# Swapping residues in a nanobody against ribosomal protein bS6

The target is small ribosomal subunit protein bS6 from Chloroflexota.

Target sequence: MREYEMTFIITPDLEQEQIDATIEEVQKLVVSQGGQVSKTDVWGRRRLAYPIRKKREGYYVVMQMQLPPEALKELDHSLKLNESILRYLIVRTDK

Starting nanobody, numbered sequentially rather than by an antibody scheme: QVQLVESGGGSVQAGGSLRLSCAASGRTSSISAMAWFRQAPGKERENVAVIIFGFGKTYYAESVKGRFTISRDNAKNTVYLQMNSLKPEDTAVYYCAARAEEGIISFDINSFDYWGQGTQVTVSS

Here is the predicted structure of the unmutated complex.
């Protein structure tokens, strides 16, 4: 198990209930890969530095999580397929 | 496709301050993160600080936390490294680096696609 921080941006086109469901979906995805989410910080709607898919804002979420390193590739692939997620970044934090 | 130019290096007495700049040009819209690395003589190049574009996140090596600040001027595609309370062990060539893809970042050299030529920082005791 290694410590990671994930930041992801959810499309602003969704209603709040759908945004919450997307956050839960990502949490479940982490768990399904043998990991756990220790903290979820919702930063809310923020302006993007530049447009992503013609969007000028997005809903920012930061998760602190633990995963076996071998699960990262599958997590990465699953996040790329989620059309509700405009952008994501996973950073190893345990050093 | 992306060119990085460092500036602001020089010589300073211990306890002093310097501010490094890195101007990015070319196809800069794809940049997702920028970083400063440094290499002292006889040592491996090491990460100093990282700034993640769009997320407002910064990360620092333990040896520089509280003394160095990485920041970005969004309008100019320029990042800065403010270096305060400089020590002789901070003496190194400082390199600007940029990453052009999303996904998983480690803070090693292999996470960054573009590099500047470096600027010398010398801290005398």

Every structure and outcome here is a computer prediction, with nothing measured in a lab.

## Mutant 1

Q: Does swapping the binder's isoleucine 31 to threonine and serine 32 to arginine bring stronger binding than the starting design's?

A: No, predicted binding is about equal. These swaps make CDR1 more polar, but neither design docks convincingly, so there are no contacts to compare. The starting design remains the current lead.

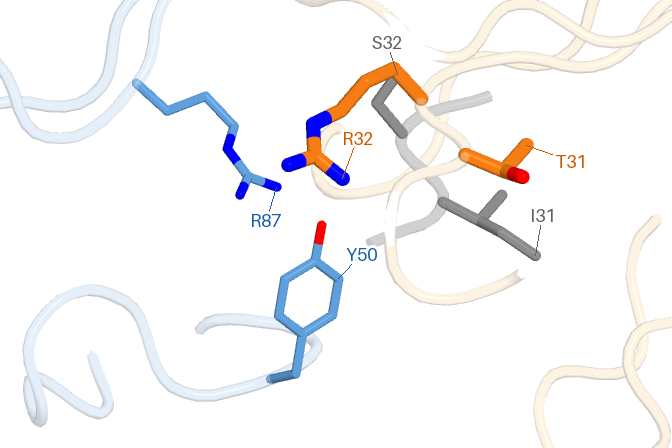
Isoleucine 31 to threonine and serine 32 to arginine near target Tyr50 and Arg87, with old side chains gray, new ones orange and target residues blue. Each close-up shows one of several predicted models, with close polar atoms joined by dashes; the text counts only contacts that most of the models share.

## Mutant 2

Q: Do isoleucine 105 to glycine and phenylalanine 107 to methionine disrupt the binder's association with the target?

A: Yes, modelled association suffers, and both are dropped. CDR3 gives up a branched side chain and an aromatic ring. Lost hydrophobic surface may matter, though neither design has a reliable placement to show it.

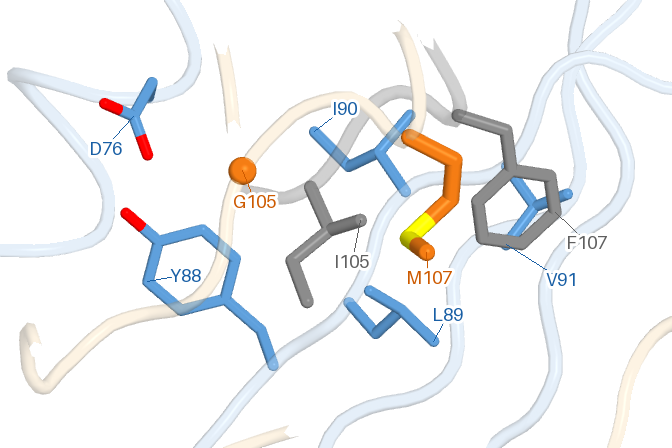
Isoleucine 105 to glycine and phenylalanine 107 to methionine near target Tyr88 to Val91, with the old binder laid onto the new pose.

## Mutant 3

Q: Is the mutant with glycine 103 to lysine and isoleucine 105 to threonine a poorer binder than the current lead?

A: Yes, it is predicted to be poorer and is set aside. CDR3 gains a charge and again loses hydrophobic bulk at 105. Docking stays uncertain, so contacts offer no explanation.

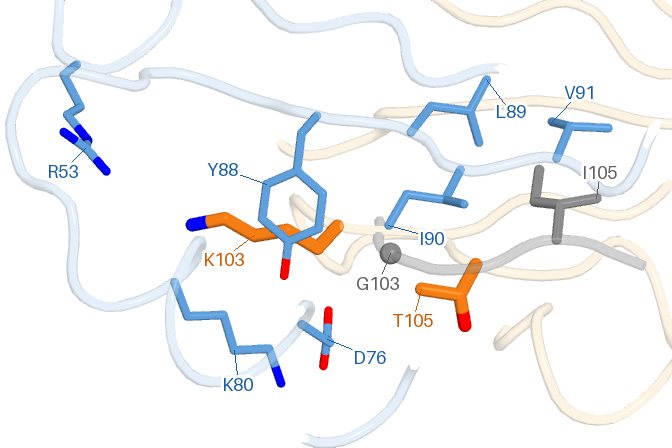
Glycine 103 to lysine and isoleucine 105 to threonine near target Asp76, Lys80 and Tyr88 to Val91.

## Mutant 4

Q: How do isoleucine 52 to leucine and glutamate 102 to leucine look for binding?

A: Unremarkable, with computed binding about unchanged. Reshaping a CDR2 side chain and removing a CDR3 charge still yields no trustworthy arrangement on the target. Neither swap is kept.

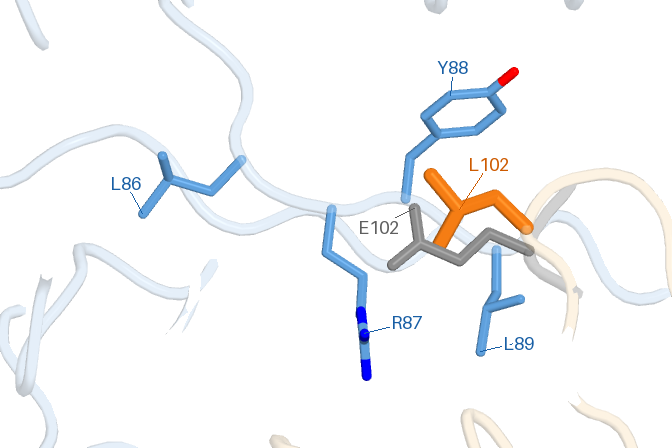
Glutamate 102 to leucine near target Leu86 to Leu89.

## Mutant 5

Q: Could you let me know whether tyrosine 59 to phenylalanine and glycine 103 to alanine are likely to hurt the interaction?

A: No, it is expected to stay about the same. CDR2 loses a hydroxyl and CDR3 gains a methyl, but a tie between uncertain complexes says little about either position. The starting design stays.

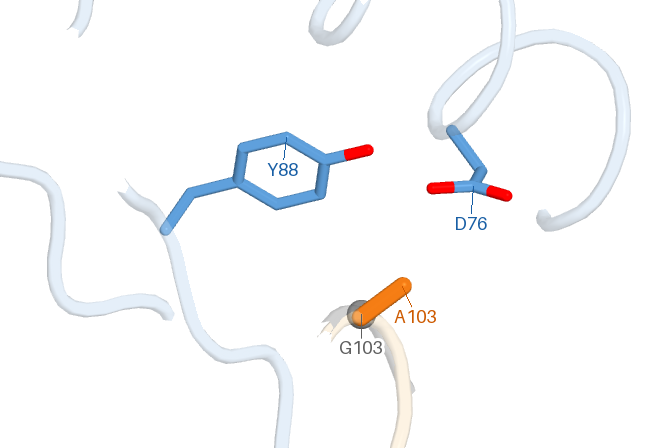
Glycine 103 to alanine near target Asp76 and Tyr88.

## Mutant 6

Q: Do serine 29 to glycine and phenylalanine 55 to valine bring stronger binding than the current lead's?

A: Yes, stronger binding is predicted, and this mutant becomes the current lead. A well-defined complex appears for the first time. Binder Val55, in CDR2, rests against Thr7, Trp43 and Tyr60 on the target's strands, while Gly29, in CDR1, just grazes the target's loop residue Tyr50. Valine may fit where phenylalanine is too bulky, although glycine's flexibility could also contribute.

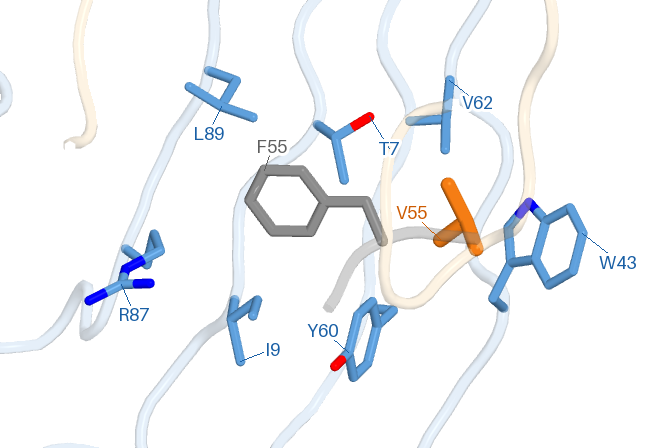
Phenylalanine 55 to valine near target Thr7, Trp43 and Tyr60.

## Mutant 7

Q: Do serine 30 to asparagine and tyrosine 59 to tryptophan disrupt the association?

A: Yes, the model has it weakening, so both are discarded. In the current lead, binder Ser30 hydrogen-bonds through its backbone to target Arg87, and binder Tyr59 hydrogen-bonds to target Glu5 while lying against Val91 and Thr93. The mutant no longer docks reliably. Tryptophan's larger ring may fit badly, but either swap could be responsible.

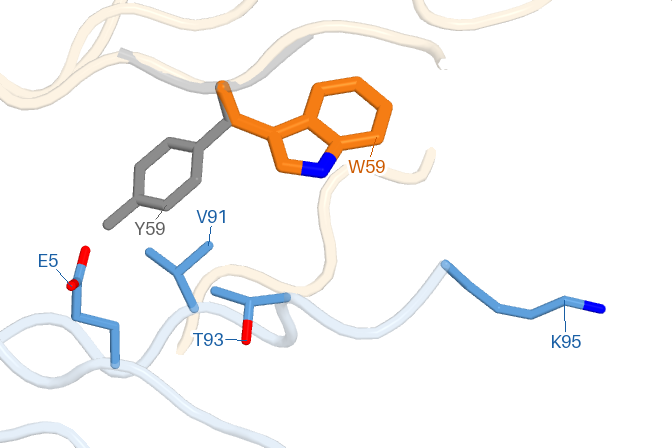
Tyrosine 59 to tryptophan near target Glu5, Val91 and Thr93, with the mutant laid onto the earlier design's pose.

## Mutant 8

Q: Is the mutant with valine 55 to threonine and glutamate 102 to glutamine a poorer binder?

A: No, it is predicted to be equivalent, and the current lead stands. Binder Thr55, shaped much like valine, keeps target Thr7 and Trp43 but loses Tyr60. Binder Gln102 retains glutamate's contact with target Tyr88 and the hydrogen bond to its backbone, and also meets Arg87. Binder Ile105 picks up target Val91. The charge at 102 seems dispensable here.

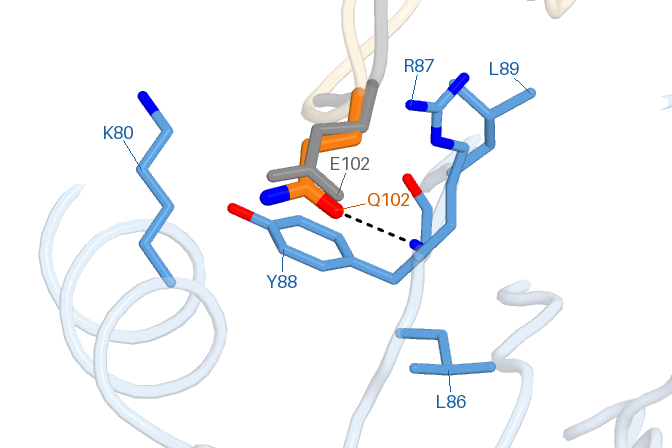
Glutamate 102 to glutamine near target Arg87 and Tyr88.

## Mutant 9

Q: How do valine 55 to isoleucine and serine 111 to aspartate look for binding?

A: Unremarkable: modelled binding holds roughly level, and neither is adopted. Binder Ile55 touches target Thr7, Trp43 and Tyr60 just as valine does, suggesting room for an extra carbon. CDR3 position 111 makes no lasting contact either way. Elsewhere, binder Ser106 reaches target Arg92, while binder Ile52 leaves target Val91.

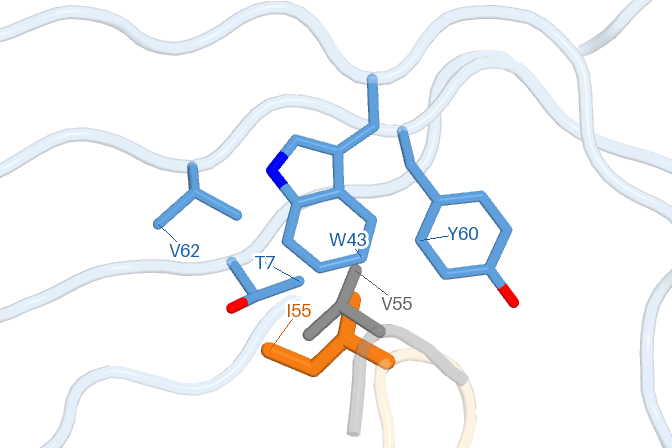
Valine 55 to isoleucine near target Thr7, Trp43 and Tyr60.

## Mutant 10

Q: Could you tell me whether tyrosine 59 to phenylalanine and glycine 103 to asparagine are likely to hurt the interaction?

A: Yes, they are predicted to hurt it badly, and the current lead is retained. The complex becomes uncertain. Phenylalanine lacks the hydroxyl that binder Tyr59 can offer target Glu5. Binder Gly103 forms backbone-to-backbone hydrogen bonds with target Tyr88 and Ile90, a close approach that asparagine might obstruct. The two effects cannot be separated.

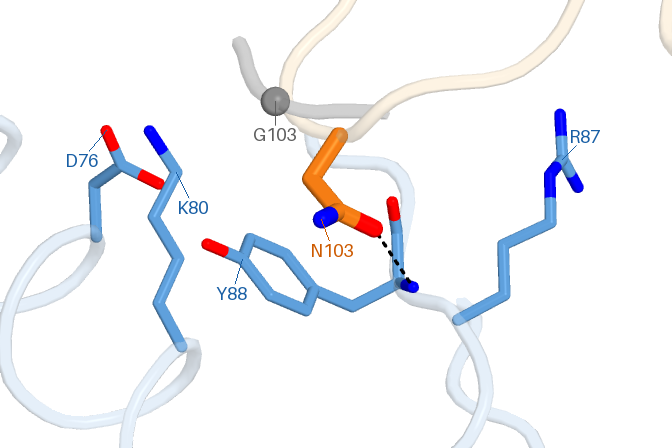
Glycine 103 to asparagine near target Asp76, Lys80, Arg87 and Tyr88.

## Mutant 11

Q: Do glycine 29 to leucine and isoleucine 52 to leucine bring stronger binding?

A: No, computed binding roughly matches the current lead, which stays. Binder Leu29 only brushes target Tyr50, like glycine, and Leu52 preserves the hydrophobic contact with target Leu89 and Val91. Binder Phe53, Gly54 and Lys57 gain contacts with target Tyr50, Tyr60 and Trp43 respectively. These may be offset as binder Ser30 loses target Arg87 and binder Tyr59 loses target Thr93.

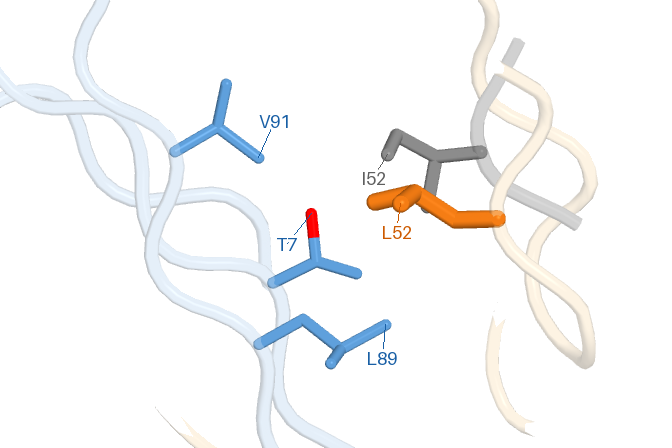
Isoleucine 52 to leucine near target Thr7, Leu89 and Val91.

## Mutant 12

Q: Do glycine 54 to glutamate and glycine 103 to isoleucine disrupt the association?

A: Yes, predicted association weakens, and neither goes forward. Binder Gly54 only skims target Tyr60, while Gly103 bonds to the target's backbone; the mutant has no dependable placement. A charge near the CDR2 contact patch could be costly, as could a branched side chain crowding the backbone pairing.

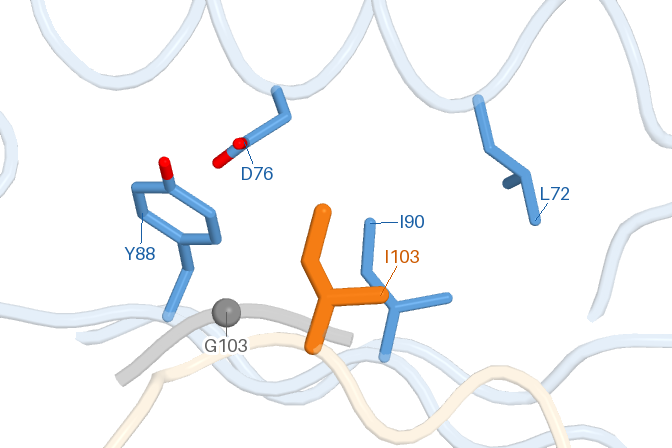
Glycine 103 to isoleucine near target Leu72, Asp76, Tyr88 and Ile90.

## Mutant 13

Q: Is the mutant with valine 55 to tyrosine and glycine 103 to tryptophan a poorer binder?

A: Yes, it is expected to be poorer and is dropped. Large rings replace both the valine beside target Thr7, Trp43 and Tyr60 and the glycine paired with target Tyr88 and Ile90, and docking becomes doubtful. Crowding is plausible at either site; the starting design, with phenylalanine at 55, also fails to settle.

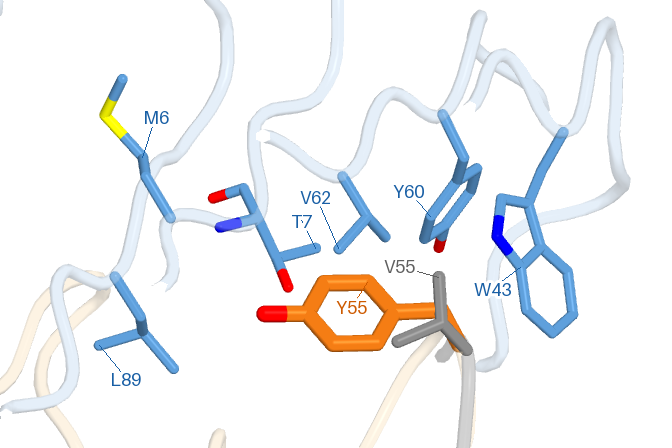
Valine 55 to tyrosine near target Thr7, Trp43 and Tyr60, with the mutant laid onto the earlier design's pose.

## Mutant 14

Q: How do glycine 54 to methionine and serine 106 to glutamine look for binding?

A: Very promising: predicted binding improves greatly, making this the current lead. Where glycine hardly reaches the target, binder Met54 nestles among target Thr7, Ile9, Arg87, Tyr88 and Leu89. Its flexible, nonpolar chain probably fills space that glycine leaves empty. Binder Gln106 lies against target Arg92, where serine has no stable contact, so it may share the credit.

Binder Glu102 also gains a salt bridge with target Arg87. The improvement comes despite binder Val55, Lys57 and Tyr59 losing contact with target Tyr60, Glu5 and Thr93 respectively.

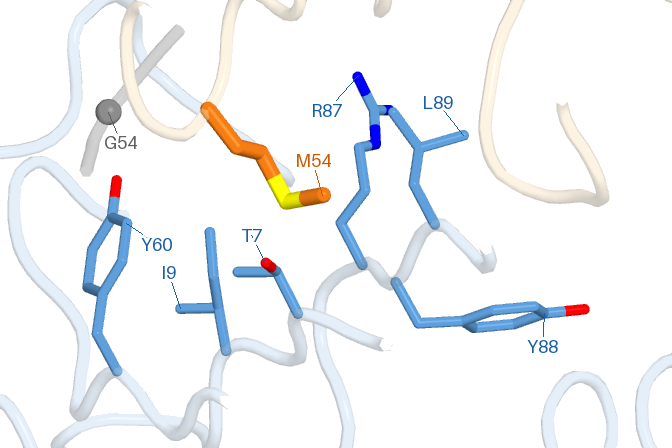
Glycine 54 to methionine near target Thr7, Ile9, Arg87, Tyr88 and Leu89.

## Mutant 15

Q: Would you mind saying whether glycine 103 to glutamate and isoleucine 105 to threonine are likely to hurt the interaction?

A: Yes, the modelled damage is large, and both are rejected. In the current lead, binder Gly103 and Ile105 pair with the target's backbone at Tyr88, Ile90 and Arg92, and the isoleucine side chain covers target Leu89 and Val91. The mutant has no settled position. Glutamate may crowd this pairing or be repelled by target Asp76, and threonine offers less hydrophobic surface.

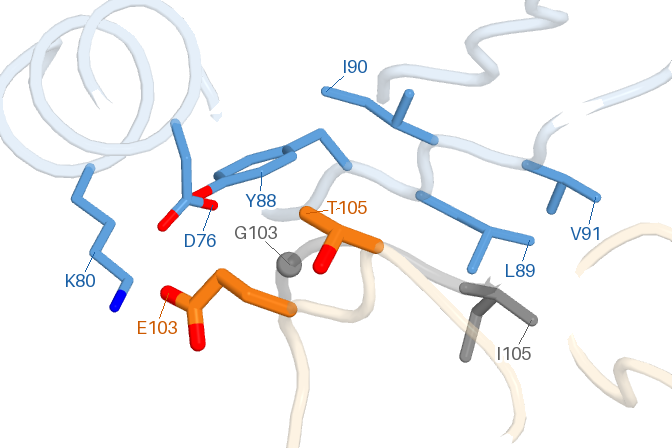
Glycine 103 to glutamate and isoleucine 105 to threonine near target Asp76, Lys80 and Tyr88 to Val91.

## Mutant 16

Q: Do serine 32 to asparagine and isoleucine 105 to leucine bring stronger binding?

A: Yes, the prediction is stronger binding, and this becomes the current lead. Binder Asn32 keeps serine's contact with target Leu89 and adds a hydrogen bond to Arg87, which its longer amide side chain suits. Binder Leu105 preserves isoleucine's hydrophobic contacts and backbone pairing.

Elsewhere, binder Tyr59 regains target Thr93, and binder Glu102 and Gln106 gain hydrogen bonds to the target's Tyr88 backbone and Arg92 respectively. The added bonds may explain the gain, but neither swap is tested alone.

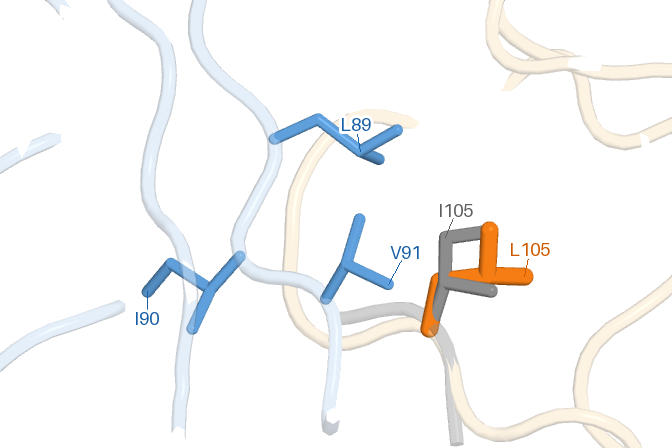
Isoleucine 105 to leucine near target Leu89, Ile90 and Val91.

## Mutant 17

Q: Do glycine 29 to serine and phenylalanine 107 to leucine disrupt the association?

A: Yes, severely in the model, so the current lead holds. Binder Ser29 keeps glycine's backbone hydrogen bond to target Arg87 and adds contact with Tyr50. Binder Leu107 still touches target Val91, perhaps less fully than the aromatic ring. Binder Gln106 loses its hydrogen bond to target Arg92, while binder Tyr59 gains one to target Glu5. These modest shifts do not readily explain so large a drop.

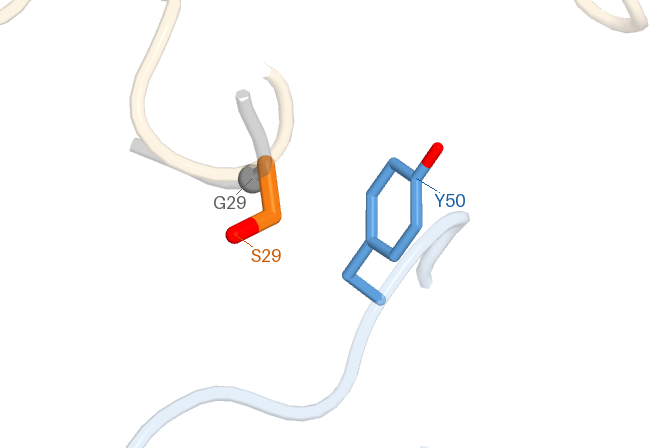
Glycine 29 to serine near target Tyr50.

## Mutant 18

Q: Is the mutant with glycine 29 to serine and isoleucine 104 to threonine a poorer binder?

A: No, it is computed to be about equivalent, and is not carried forward. Binder Ser29 behaves as before. Binder Ile104 sits against target Ile90 and the helix residues Leu72 and Asp76; threonine keeps Leu72 and Ile90, adds Tyr4 and hydrogen-bonds to Asp76. Binder Leu105 loses target Val91. Since serine 29 is tolerated here, phenylalanine 107 to leucine is the likelier cause of mutant 17's decline.

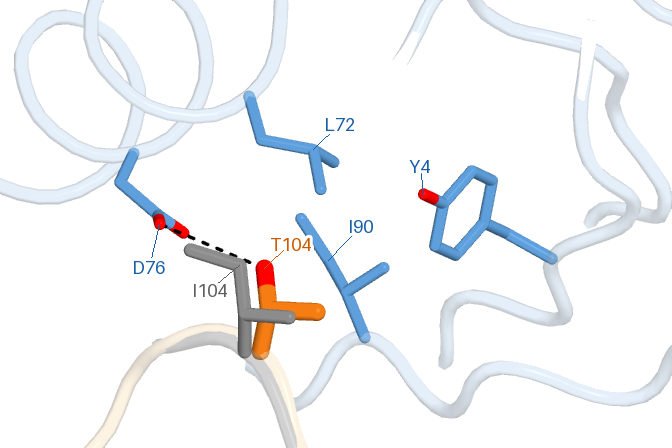
Isoleucine 104 to threonine near target Tyr4, Leu72, Asp76 and Ile90.

## What this target wants

The best design is mutant 16, which carries the swaps of mutants 6, 14 and 16. It forms a confidently modelled interface and is predicted to bind far better than the start.

Final sequence: QVQLVESGGGSVQAGGSLRLSCAASGRTGSINAMAWFRQAPGKERENVAVIIFMVGKTYYAESVKGRFTISRDNAKNTVYLQMNSLKPEDTAVYYCAARAEEGILQFDINSFDYWGQGTQVTVSS

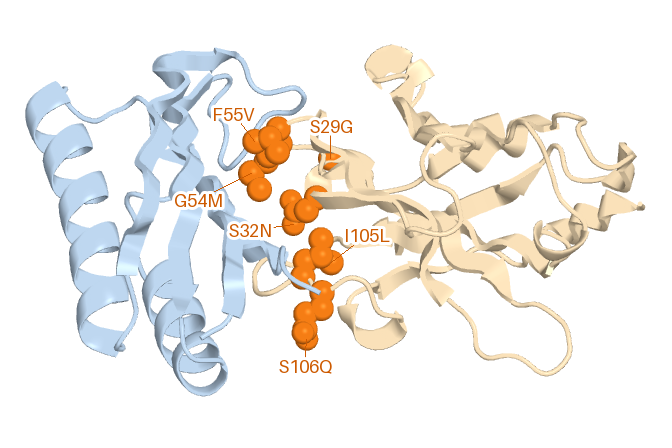
The whole final complex, with the target pale blue, the binder pale orange and side chains that differ from the start as orange spheres.

The predictions favor a CDR3 that pairs backbone to backbone with the target strand running from Tyr88 to Arg92. On the binder, that means glycine at 103, leucine or isoleucine at 105 over target Leu89 and Val91, and phenylalanine at 107. Position 104 accepts isoleucine or threonine facing the target's helix.

In CDR2, they favor methionine at 54 reaching toward target Ile9 and Leu89, a compact branched residue at 55 beside target Thr7 and Trp43, isoleucine or leucine at 52, and tyrosine at 59. Polar contacts complete the site: binder Asn32 and the Gly29 backbone with target Arg87, Glu102 with the target's Tyr88 backbone, Gln106 with target Arg92, Lys57 in a salt bridge with target Glu5, and framework Asn77 with target Tyr50.

They disfavor anything larger than alanine at 103, aromatic rings at 55, small or polar residues at 105, and replacing Tyr59 or Phe107 once the binder is docked. Every swap is tested in a pair, so these preferences for single positions remain inferences.